Client: Which surface does this antibody Fv cover on its target, a DUF503 domain-containing protein from Spongiactinospora?

The target: MDDMTARDRAHLKALRSTFSDWRIEIVDGRWQAARRTPPTPRHQEQGVAAVLTCEGPLDLAAALTGQVARTAAARSPDIRLPCATACLEDPPPTAN

The starting design: VH: QVQLKQSGAELMKPGASVKISCKATGYTSTFSAIEWVKQRPGHGLEWIGEIFPGYRDTNYNEKFKGKATLTADTSSNTAYMQLSSLTSEDSAVYYCARPQFPFGSSNPEDKKSFWGQGTSVTVSS VL: DIQLTQSPASLSASVGETVTITCRASGNIGSGLAWYQQKQGKSPQLLVYNANTLADGVPSRFSGSGSGTQYSLKINSLQPEDFGNYYCQHLRSYPYTFGGGTKLELK

Folding the sequences together gives this model.
Amino acid sequence: MDDMTARDRAHLKALRSTFSDWRIEIVDGRWQAARRTPPTPRHQEQGVAAVLTCEGPLDLAAALTGQVARTAAARSPDIRLPCATACLEDPPPTAN
Amino acid sequence: QVQLKQSGAELMKPGASVKISCKATGYTSTFSAIEWVKQRPGHGLEWIGEIFPGYRDTNYNEKFKGKATLTADTSSNTAYMQLSSLTSEDSAVYYCARPQFPFGSSNPEDKKSFWGQGTSVTVSS
Amino acid sequence: DIQLTQSPASLSASVGETVTITCRASGNIGSGLAWYQQKQGKSPQLLVYNANTLADGVPSRFSGSGSGTQYSLKINSLQPEDFGNYYCQHLRSYPYTFGGGTKLELK
């Protein structure tokens, strides 16, 4: 119920400070990140998600790292980064 | 397979400082923690603190603030603990560990716990 | 800080017996309790996490139970390799305090 460890609280704090463009919460035991600014159509073409839902903090950190890379790549229409993650993305990534 | 290899035994004089290394080999998440534990004969195990190398965050047992300093070098997958102003009370075996993260990882190695072999520090009296 | 009191501090038993080690917390730690085994000259090894879940590779003769402030580690049908030291640790809040340990010896 409220069995969150001190290590989980430290992870949440670190995630929030590292990925400040995202609102990060634990909802029903799942780690969610939502962009504070919705992705543009250009971002969506590069597979930038609006929401990520992960089972835990390690998967969320990896997914957010990938999202930062996809967002940076959106400045170049000819560049498309691979998208692989253990998290549920909304919208889901475009098939290769 | 994750392995943690610690630096070798240290014989130190009172008042000196010592730095113990803990090198991780094999798979590990850059966002996992490395924690440090002290064991003196007859005193059991004491938790010193932890470092999250990917975030560069540390959390200390208040008892060890000012005594222990935790750092990490992500490029070499090595964590460090420095002990300052050594006294005979600092004579112990020091372990590093990569704790399990039983929830929220797709990699089964993250769900396991790994310990270094320990580093003996002896402070002469 | 939350303190953990283990009992007994020392225990003698024969192979094949069933033993129980207890860990009492000075405050509510919920399910945030782990058990470790340490054989002489070796690093600690995780046995149980989340109060009642066996770590990978741990024999089923080990079991953990408890909640709130009272926890137990039970070892059924003791084997020669089970002798050594046992520690509980809480993960509720910093610092992650260990219990004082229980030495399990062959009678």

Consultant: It covers the N-terminal loop, the helix that follows, and the start of a later helix. All structures and outcomes here are computed rather than measured, so real binding may differ. Numbering is sequential along each chain; binder residues carry VH or VL, and the rest are the target's.

At the start, target Arg7 forms salt bridges with VH Glu35 and VH Glu50. VH Phe52 and VH Tyr55 lie along the first helix, the VL CDR3 loop holds Ala6, and the VH CDR1 and CDR3 loops reach Leu58, Asp59 and Ala61.

Client: Does VH Phe103Arg + VL Gly32Asn undermine what the starting design does well?

Consultant: No, it is predicted to build on it, and this mutant becomes the current lead. In CDR3, VH Phe103 only grazes Gly56 and Pro57, whereas arginine forms a salt bridge with Asp3. In CDR1, VL Asn32 brushes Asp3, Met4 and Thr5, where glycine has no stable contact. Pairing with an acidic surface plausibly helps, but neither swap can take the credit alone.

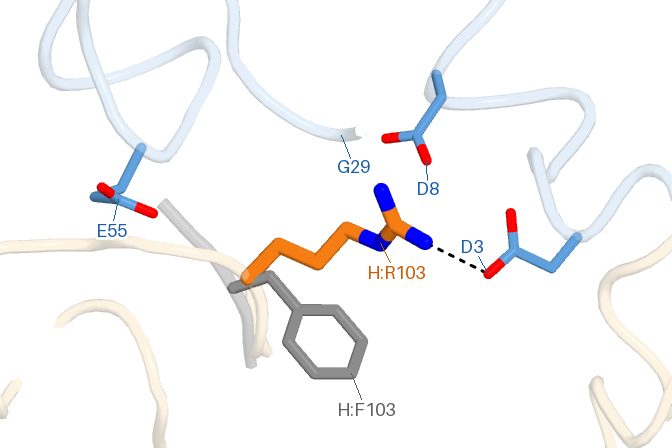
VH Phe103Arg, with the old side chain gray, the new one orange, and target Asp3, Asp8, Gly29 and Glu55 blue. Dashes in these pictures mark polar contacts in a single prediction; the text goes by what most predictions agree on, which may be fewer bonds.

Client: Does VH Lys111Ser represent an improvement in binding?

Consultant: No, a predicted regression. Neither residue at this CDR3 position keeps contact with the target. Elsewhere, VH Phe101 gains packing against His11, but VL Leu91 loses its Thr5 contact and its backbone hydrogen bond with Ala6, so the cost may be indirect.

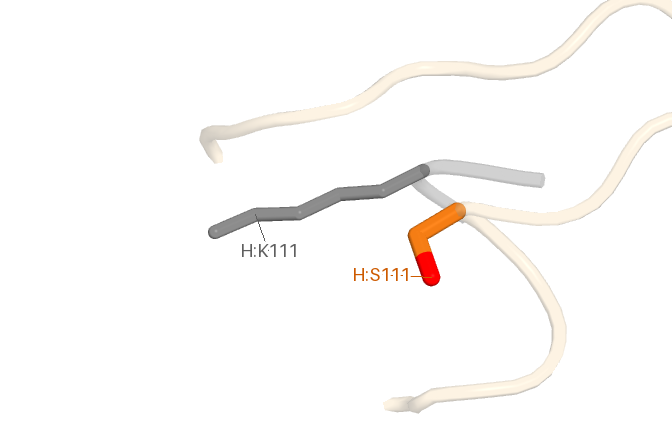
VH Lys111Ser, with no target residue near enough to draw.

Client: If VL Thr53Ser were adopted, would it be worth keeping?

Consultant: Not especially; predicted binding barely changes, and threonine stays. This CDR2 position engages the target with neither side chain, so removing a methyl group probably matters little.

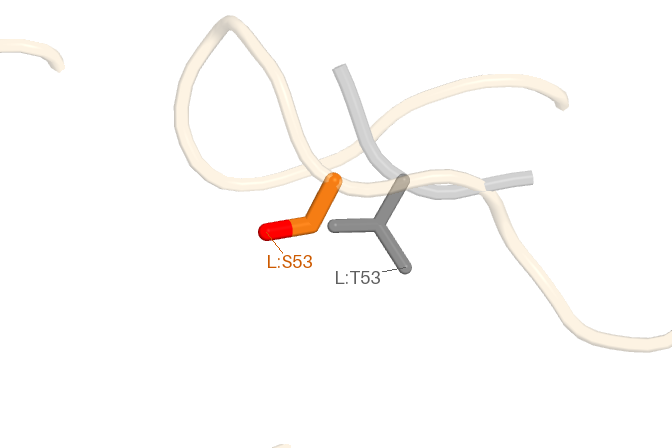
VL Thr53Ser, with no target residue within drawing range.

Client: Would VH Asn59Asp hurt the binder's grip?

Consultant: Yes, it is expected to weaken binding. Both side chains only skim Ala10 from CDR2. Again VL Leu91 lets go of Thr5 and Ala6 while VH Phe101 picks up His11. The local contacts do not explain why an added negative charge does this.

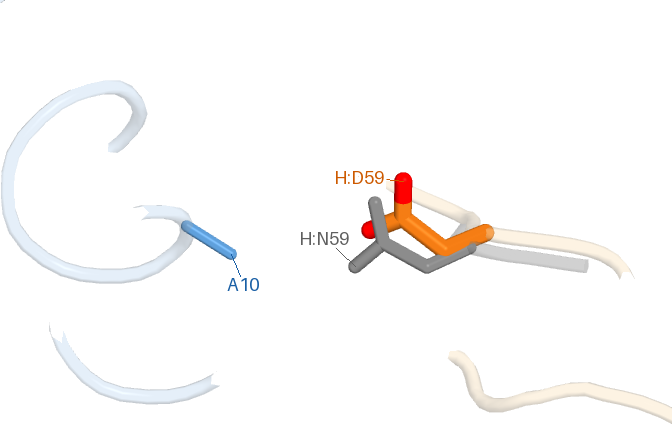
VH Asn59Asp beside target Ala10.

Client: Does VH Phe101Tyr undermine what the current lead already does well?

Consultant: No, in the predictions it builds on it, and the swap is carried forward. This CDR3 phenylalanine rests against Arg7 and Leu58. Tyrosine keeps those contacts, adds His11 and Pro57, and hydrogen-bonds to His11. A ring with a polar tip seems well suited to this spot between the helices. Nearby, VH Arg103 gains a hydrogen bond to the Gly29 backbone, and VH Ser105 takes over the backbone bond to Asp59 from VH Ser106.

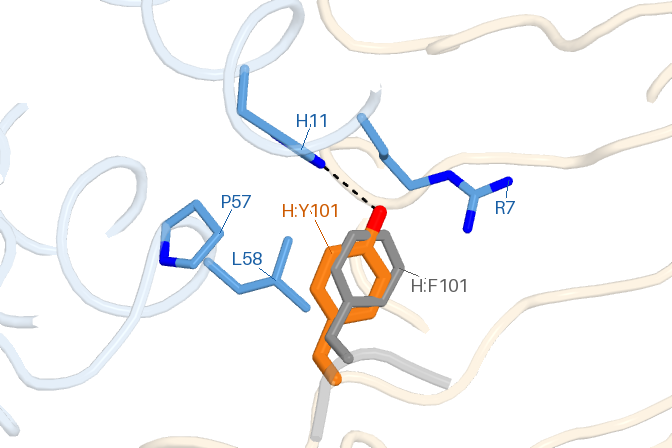
VH Phe101Tyr among target Arg7, His11, Pro57 and Leu58.

Client: Is VH Tyr101Arg an improvement in binding?

Consultant: No, a large computed regression. Arginine forms a salt bridge with Asp8 and still meets Pro57, but gives up Arg7, His11 and Leu58. VH Ser29 and VH Ser32 also come away from Leu58, and VH Tyr55 from Thr18. A new charge pair apparently cannot replace the ring's fit.

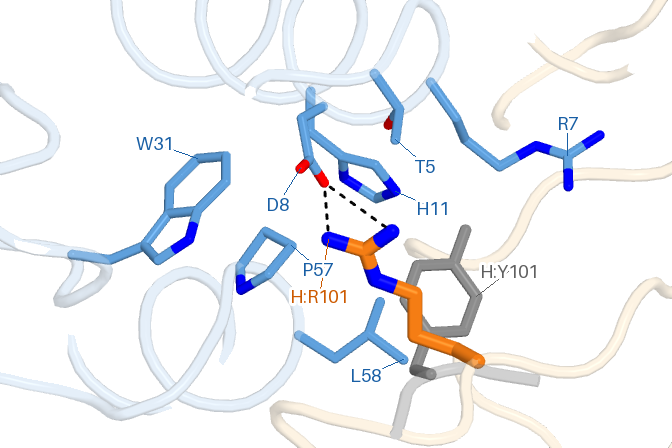
VH Tyr101Arg with target Arg7, Asp8, His11, Pro57 and Leu58.

Client: Would VH Phe31Ile be worth keeping?

Consultant: No, modelled binding declines with it. In CDR1, phenylalanine leans on Ala61. Isoleucine reaches Leu58 as well, but VH Tyr55 loses Thr18. The flat ring may fit this edge of the site better than a branched chain.

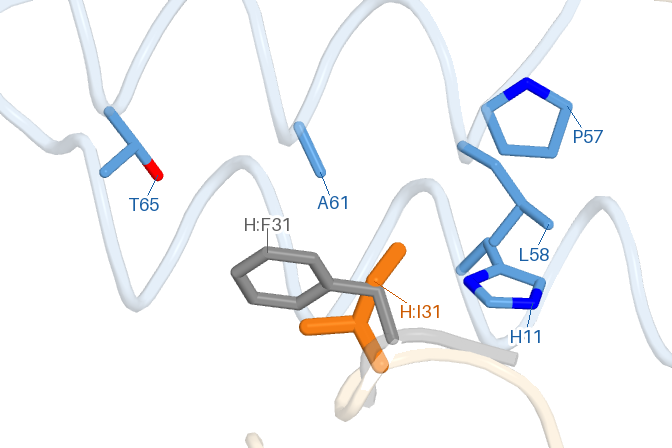
VH Phe31Ile near target Leu58, Ala61 and Thr65.

Client: Would VH Tyr55Arg hurt the grip on the target?

Consultant: Yes, it is predicted to weaken binding greatly. In the current lead, this CDR2 tyrosine lies across Ala14, Leu15 and Thr18. Arginine keeps Ala14 and hydrogen-bonds to Thr18, but leaves Leu15. This largely nonpolar helix face probably prefers a ring to a flexible, charged chain.

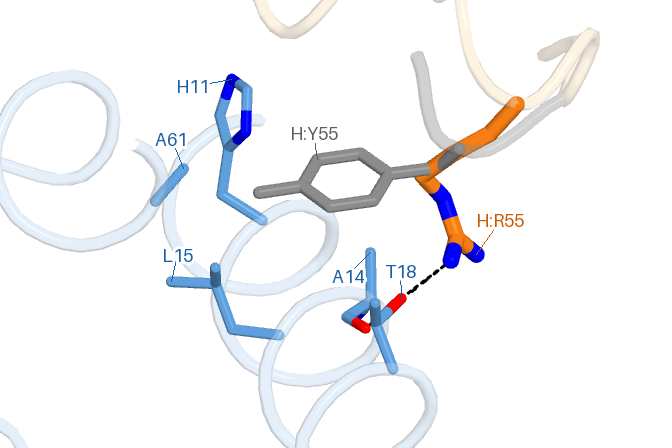
VH Tyr55Arg alongside target Ala14, Leu15 and Thr18.

Client: Does VH Arg103His + VL Tyr96Trp undermine the current lead's strengths?

Consultant: Yes, the prediction is that it does. Histidine only brushes Glu55 and Gly56, losing arginine's Glu55 packing and its bond to the Gly29 backbone. In VL CDR3, tryptophan still covers Ala6 and Arg7 but lacks tyrosine's bond to the Arg7 backbone. VH Phe52 also loses Arg7, and VL Leu91 loses Thr5. Histidine's shorter reach, tryptophan's bulk, or both could be responsible.

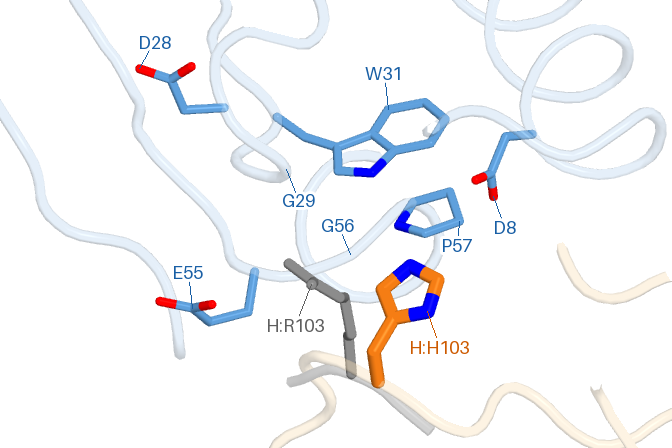
VH Arg103His near target Gly29, Glu55 and Gly56.

Client: Does VH Phe31Leu improve binding?

Consultant: No, predicted binding falls sharply. Leucine sits against Ala61 just as phenylalanine does, so the contacts do not explain the drop. Taken with isoleucine, it suggests that being hydrophobic is not enough here.

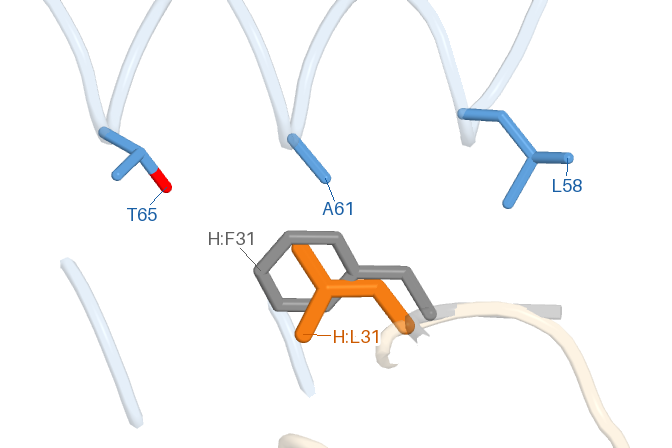
VH Phe31Leu with target Leu58, Ala61 and Thr65.

Client: If VH Asp110Tyr + VL Tyr96Phe were adopted, would it earn its place?

Consultant: Not especially; computed binding hardly moves, and neither swap is kept. Either residue at VH 110, in CDR3, contacts Leu58. VL Phe96 retains Ala6 and Arg7 but has no hydroxyl for the Arg7 backbone, and VL Tyr94 loses its bond to the Ala6 backbone. Those bonds may be dispensable, or the swaps may offset each other.

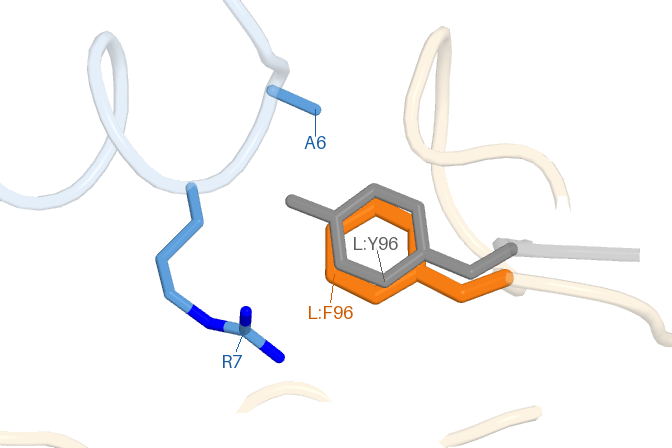
VL Tyr96Phe beside target Ala6 and Arg7.

Client: Would VH Ser105Gly loosen the binder's hold?

Consultant: No, binding is expected to hold steady, and serine stays. This CDR3 residue bonds to Asp59 through its backbone, which glycine can also do. VL Tyr94 again loses its bond to Ala6, at no apparent cost.

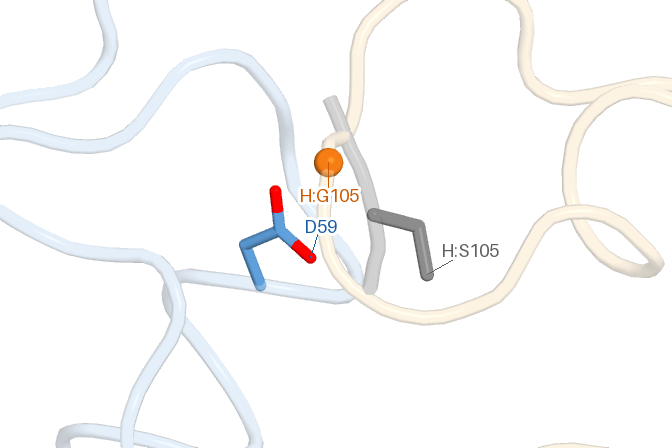
VH Ser105Gly next to target Asp59.

Client: Does VH Phe31Asn undercut the current lead?

Consultant: Yes, it is modelled as binding less well. Asparagine trades the ring's packing against Ala61 for glancing contact with His11, Leu58 and Ala61, while VH Tyr55 loses Leu15 and Thr18. A small polar side chain probably fills this space poorly.

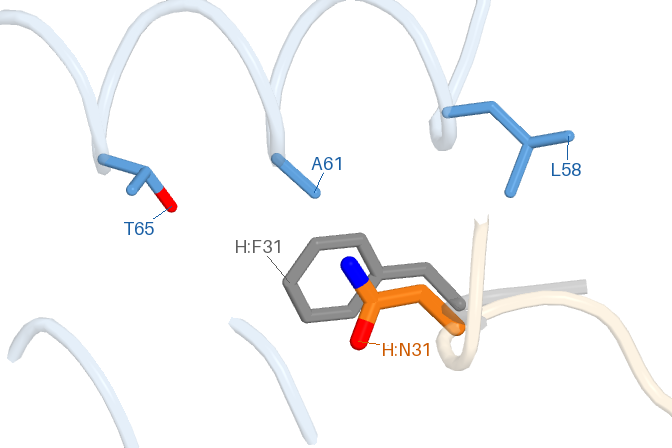
VH Phe31Asn near target Leu58, Ala61 and Thr65.

Client: Does VH Tyr55Asp + VL Tyr94Arg represent an improvement?

Consultant: No, a severe predicted regression. The swaps remove the VH ring covering Ala14, Leu15 and Thr18 and the VL CDR3 ring that contacts and hydrogen-bonds to Ala6. The mutant cannot be placed reliably on the target, so its new contacts are unknown. Charges may suit these nonpolar spots badly, but the swaps' effects cannot be separated.

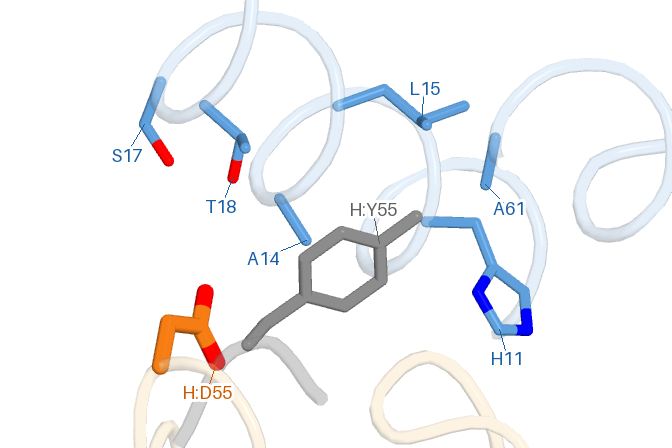
VH Tyr55Asp with target Ala14, Leu15 and Thr18.

Client: Would VH Tyr101Ile be worth adopting?

Consultant: No, computed binding declines steeply. Isoleucine keeps only Leu58, giving up Arg7, Pro57 and His11, hydrogen bond included. Some backbone bonds form elsewhere, but VH Phe52 loses Arg7, VH Tyr55 loses Thr18, and VH Arg103 loses Gly29. Like arginine, isoleucine seems unable to bridge the helices as the ring does.

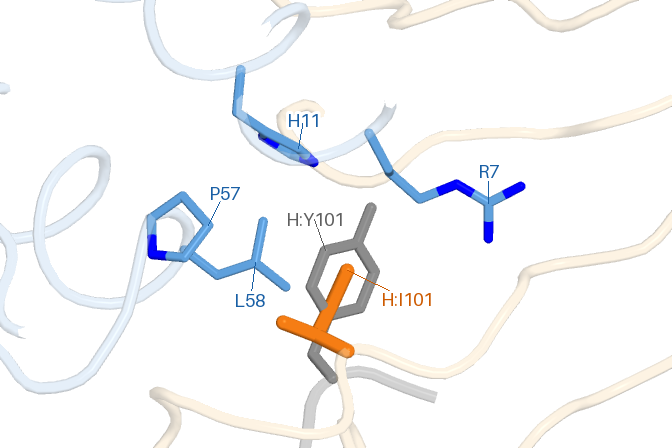
VH Tyr101Ile among target Arg7, His11, Pro57 and Leu58.

Client: Would VL Tyr96Leu hurt the binder's grip?

Consultant: No, it is predicted to improve it, and this mutant becomes the current lead. Leucine only grazes Ala6 and Arg7, without tyrosine's bond to the Arg7 backbone, and VL Tyr94 loses its bond to Ala6. However, VL Asn32 now hydrogen-bonds to the Asp3 backbone, and VL Arg92 pairs backbone to backbone with Ala6, though it also sits near the like-charged Arg9. A smaller side chain may let VL settle better against the N-terminal loop.

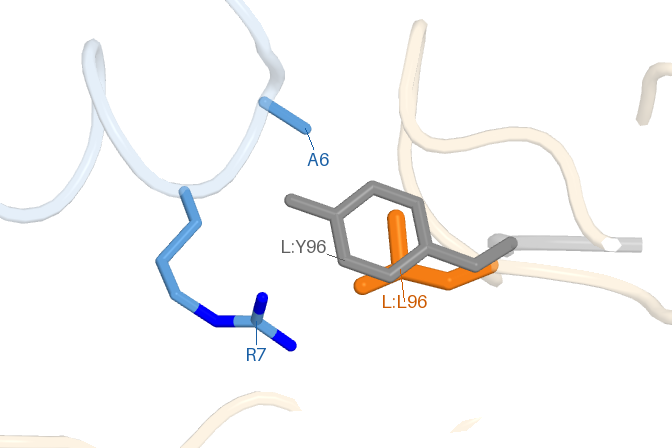
VL Tyr96Leu beside target Ala6 and Arg7.

Client: Does VL Arg92Ile + VL Ser93Asp undermine what the current lead does well?

Consultant: No, it keeps pace in the predictions, though it is not carried forward. In CDR3, isoleucine preserves the backbone's bonds to Ala6 and Arg9 and removes the positive charge near Arg9, but forfeits the Asp2 salt bridge and the bonds to the Asp2 and Met4 backbones. Aspartate forms a salt bridge with Arg9, which serine only skims. The gains and losses appear to cancel.

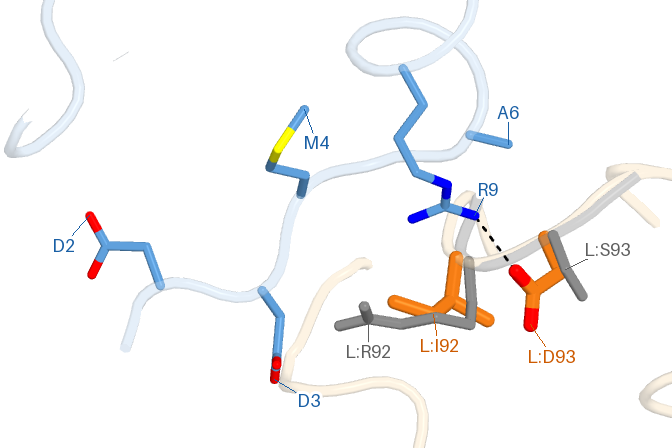
VL Arg92Ile + VL Ser93Asp with target Asp2, Asp3, Met4, Ala6 and Arg9.

Client: Which design comes out best overall?

Consultant: The one carrying VH Phe101Tyr + VH Phe103Arg + VL Gly32Asn + VL Tyr96Leu. It is predicted to bind far better than the start, with a confidently modelled interface.

Its sequence: VH: QVQLKQSGAELMKPGASVKISCKATGYTSTFSAIEWVKQRPGHGLEWIGEIFPGYRDTNYNEKFKGKATLTADTSSNTAYMQLSSLTSEDSAVYYCARPQYPRGSSNPEDKKSFWGQGTSVTVSS VL: DIQLTQSPASLSASVGETVTITCRASGNIGSNLAWYQQKQGKSPQLLVYNANTLADGVPSRFSGSGSGTQYSLKINSLQPEDFGNYYCQHLRSYPLTFGGGTKLELK

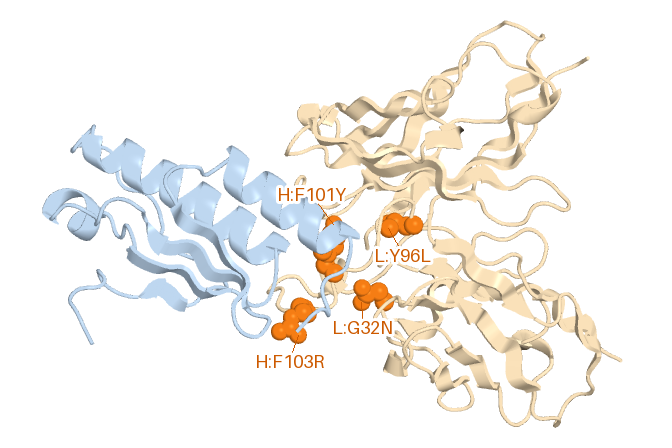
The whole final complex, with the target pale blue, the binder pale orange, and side chains that differ from the start as orange spheres.

Client: So what does this target want from a binder?

Consultant: The predictions favor aromatic rings over its helices: tyrosine at VH 101 to span Arg7, His11, Pro57 and Leu58, tyrosine at VH 55 over Ala14, Leu15 and Thr18, and phenylalanine at VH 31 against Ala61. VH Glu35, VH Glu50 and VH Phe52 surround Arg7 in both the starting and final designs, though no mutant tests them.

At the rim, they favor VH Arg103 and VL Asn32, which are introduced only as a pair. In the final design the arginine reaches Glu55 and the Gly29 backbone, and the asparagine the Asp3 backbone. At VL 96, leucine does better than tyrosine despite making less contact. At VH 105 and VL 92, bonds made by the binder's backbone survive a change of side chain.

The predictions argue against trading the rings at VH 31, VH 55 and VH 101 for the aliphatic, small polar or charged residues tried there, even when a new salt bridge or hydrogen bond appears. They also favor keeping VH Asn59 and VH Lys111, where swaps lower modelled binding despite little or no contact with the target.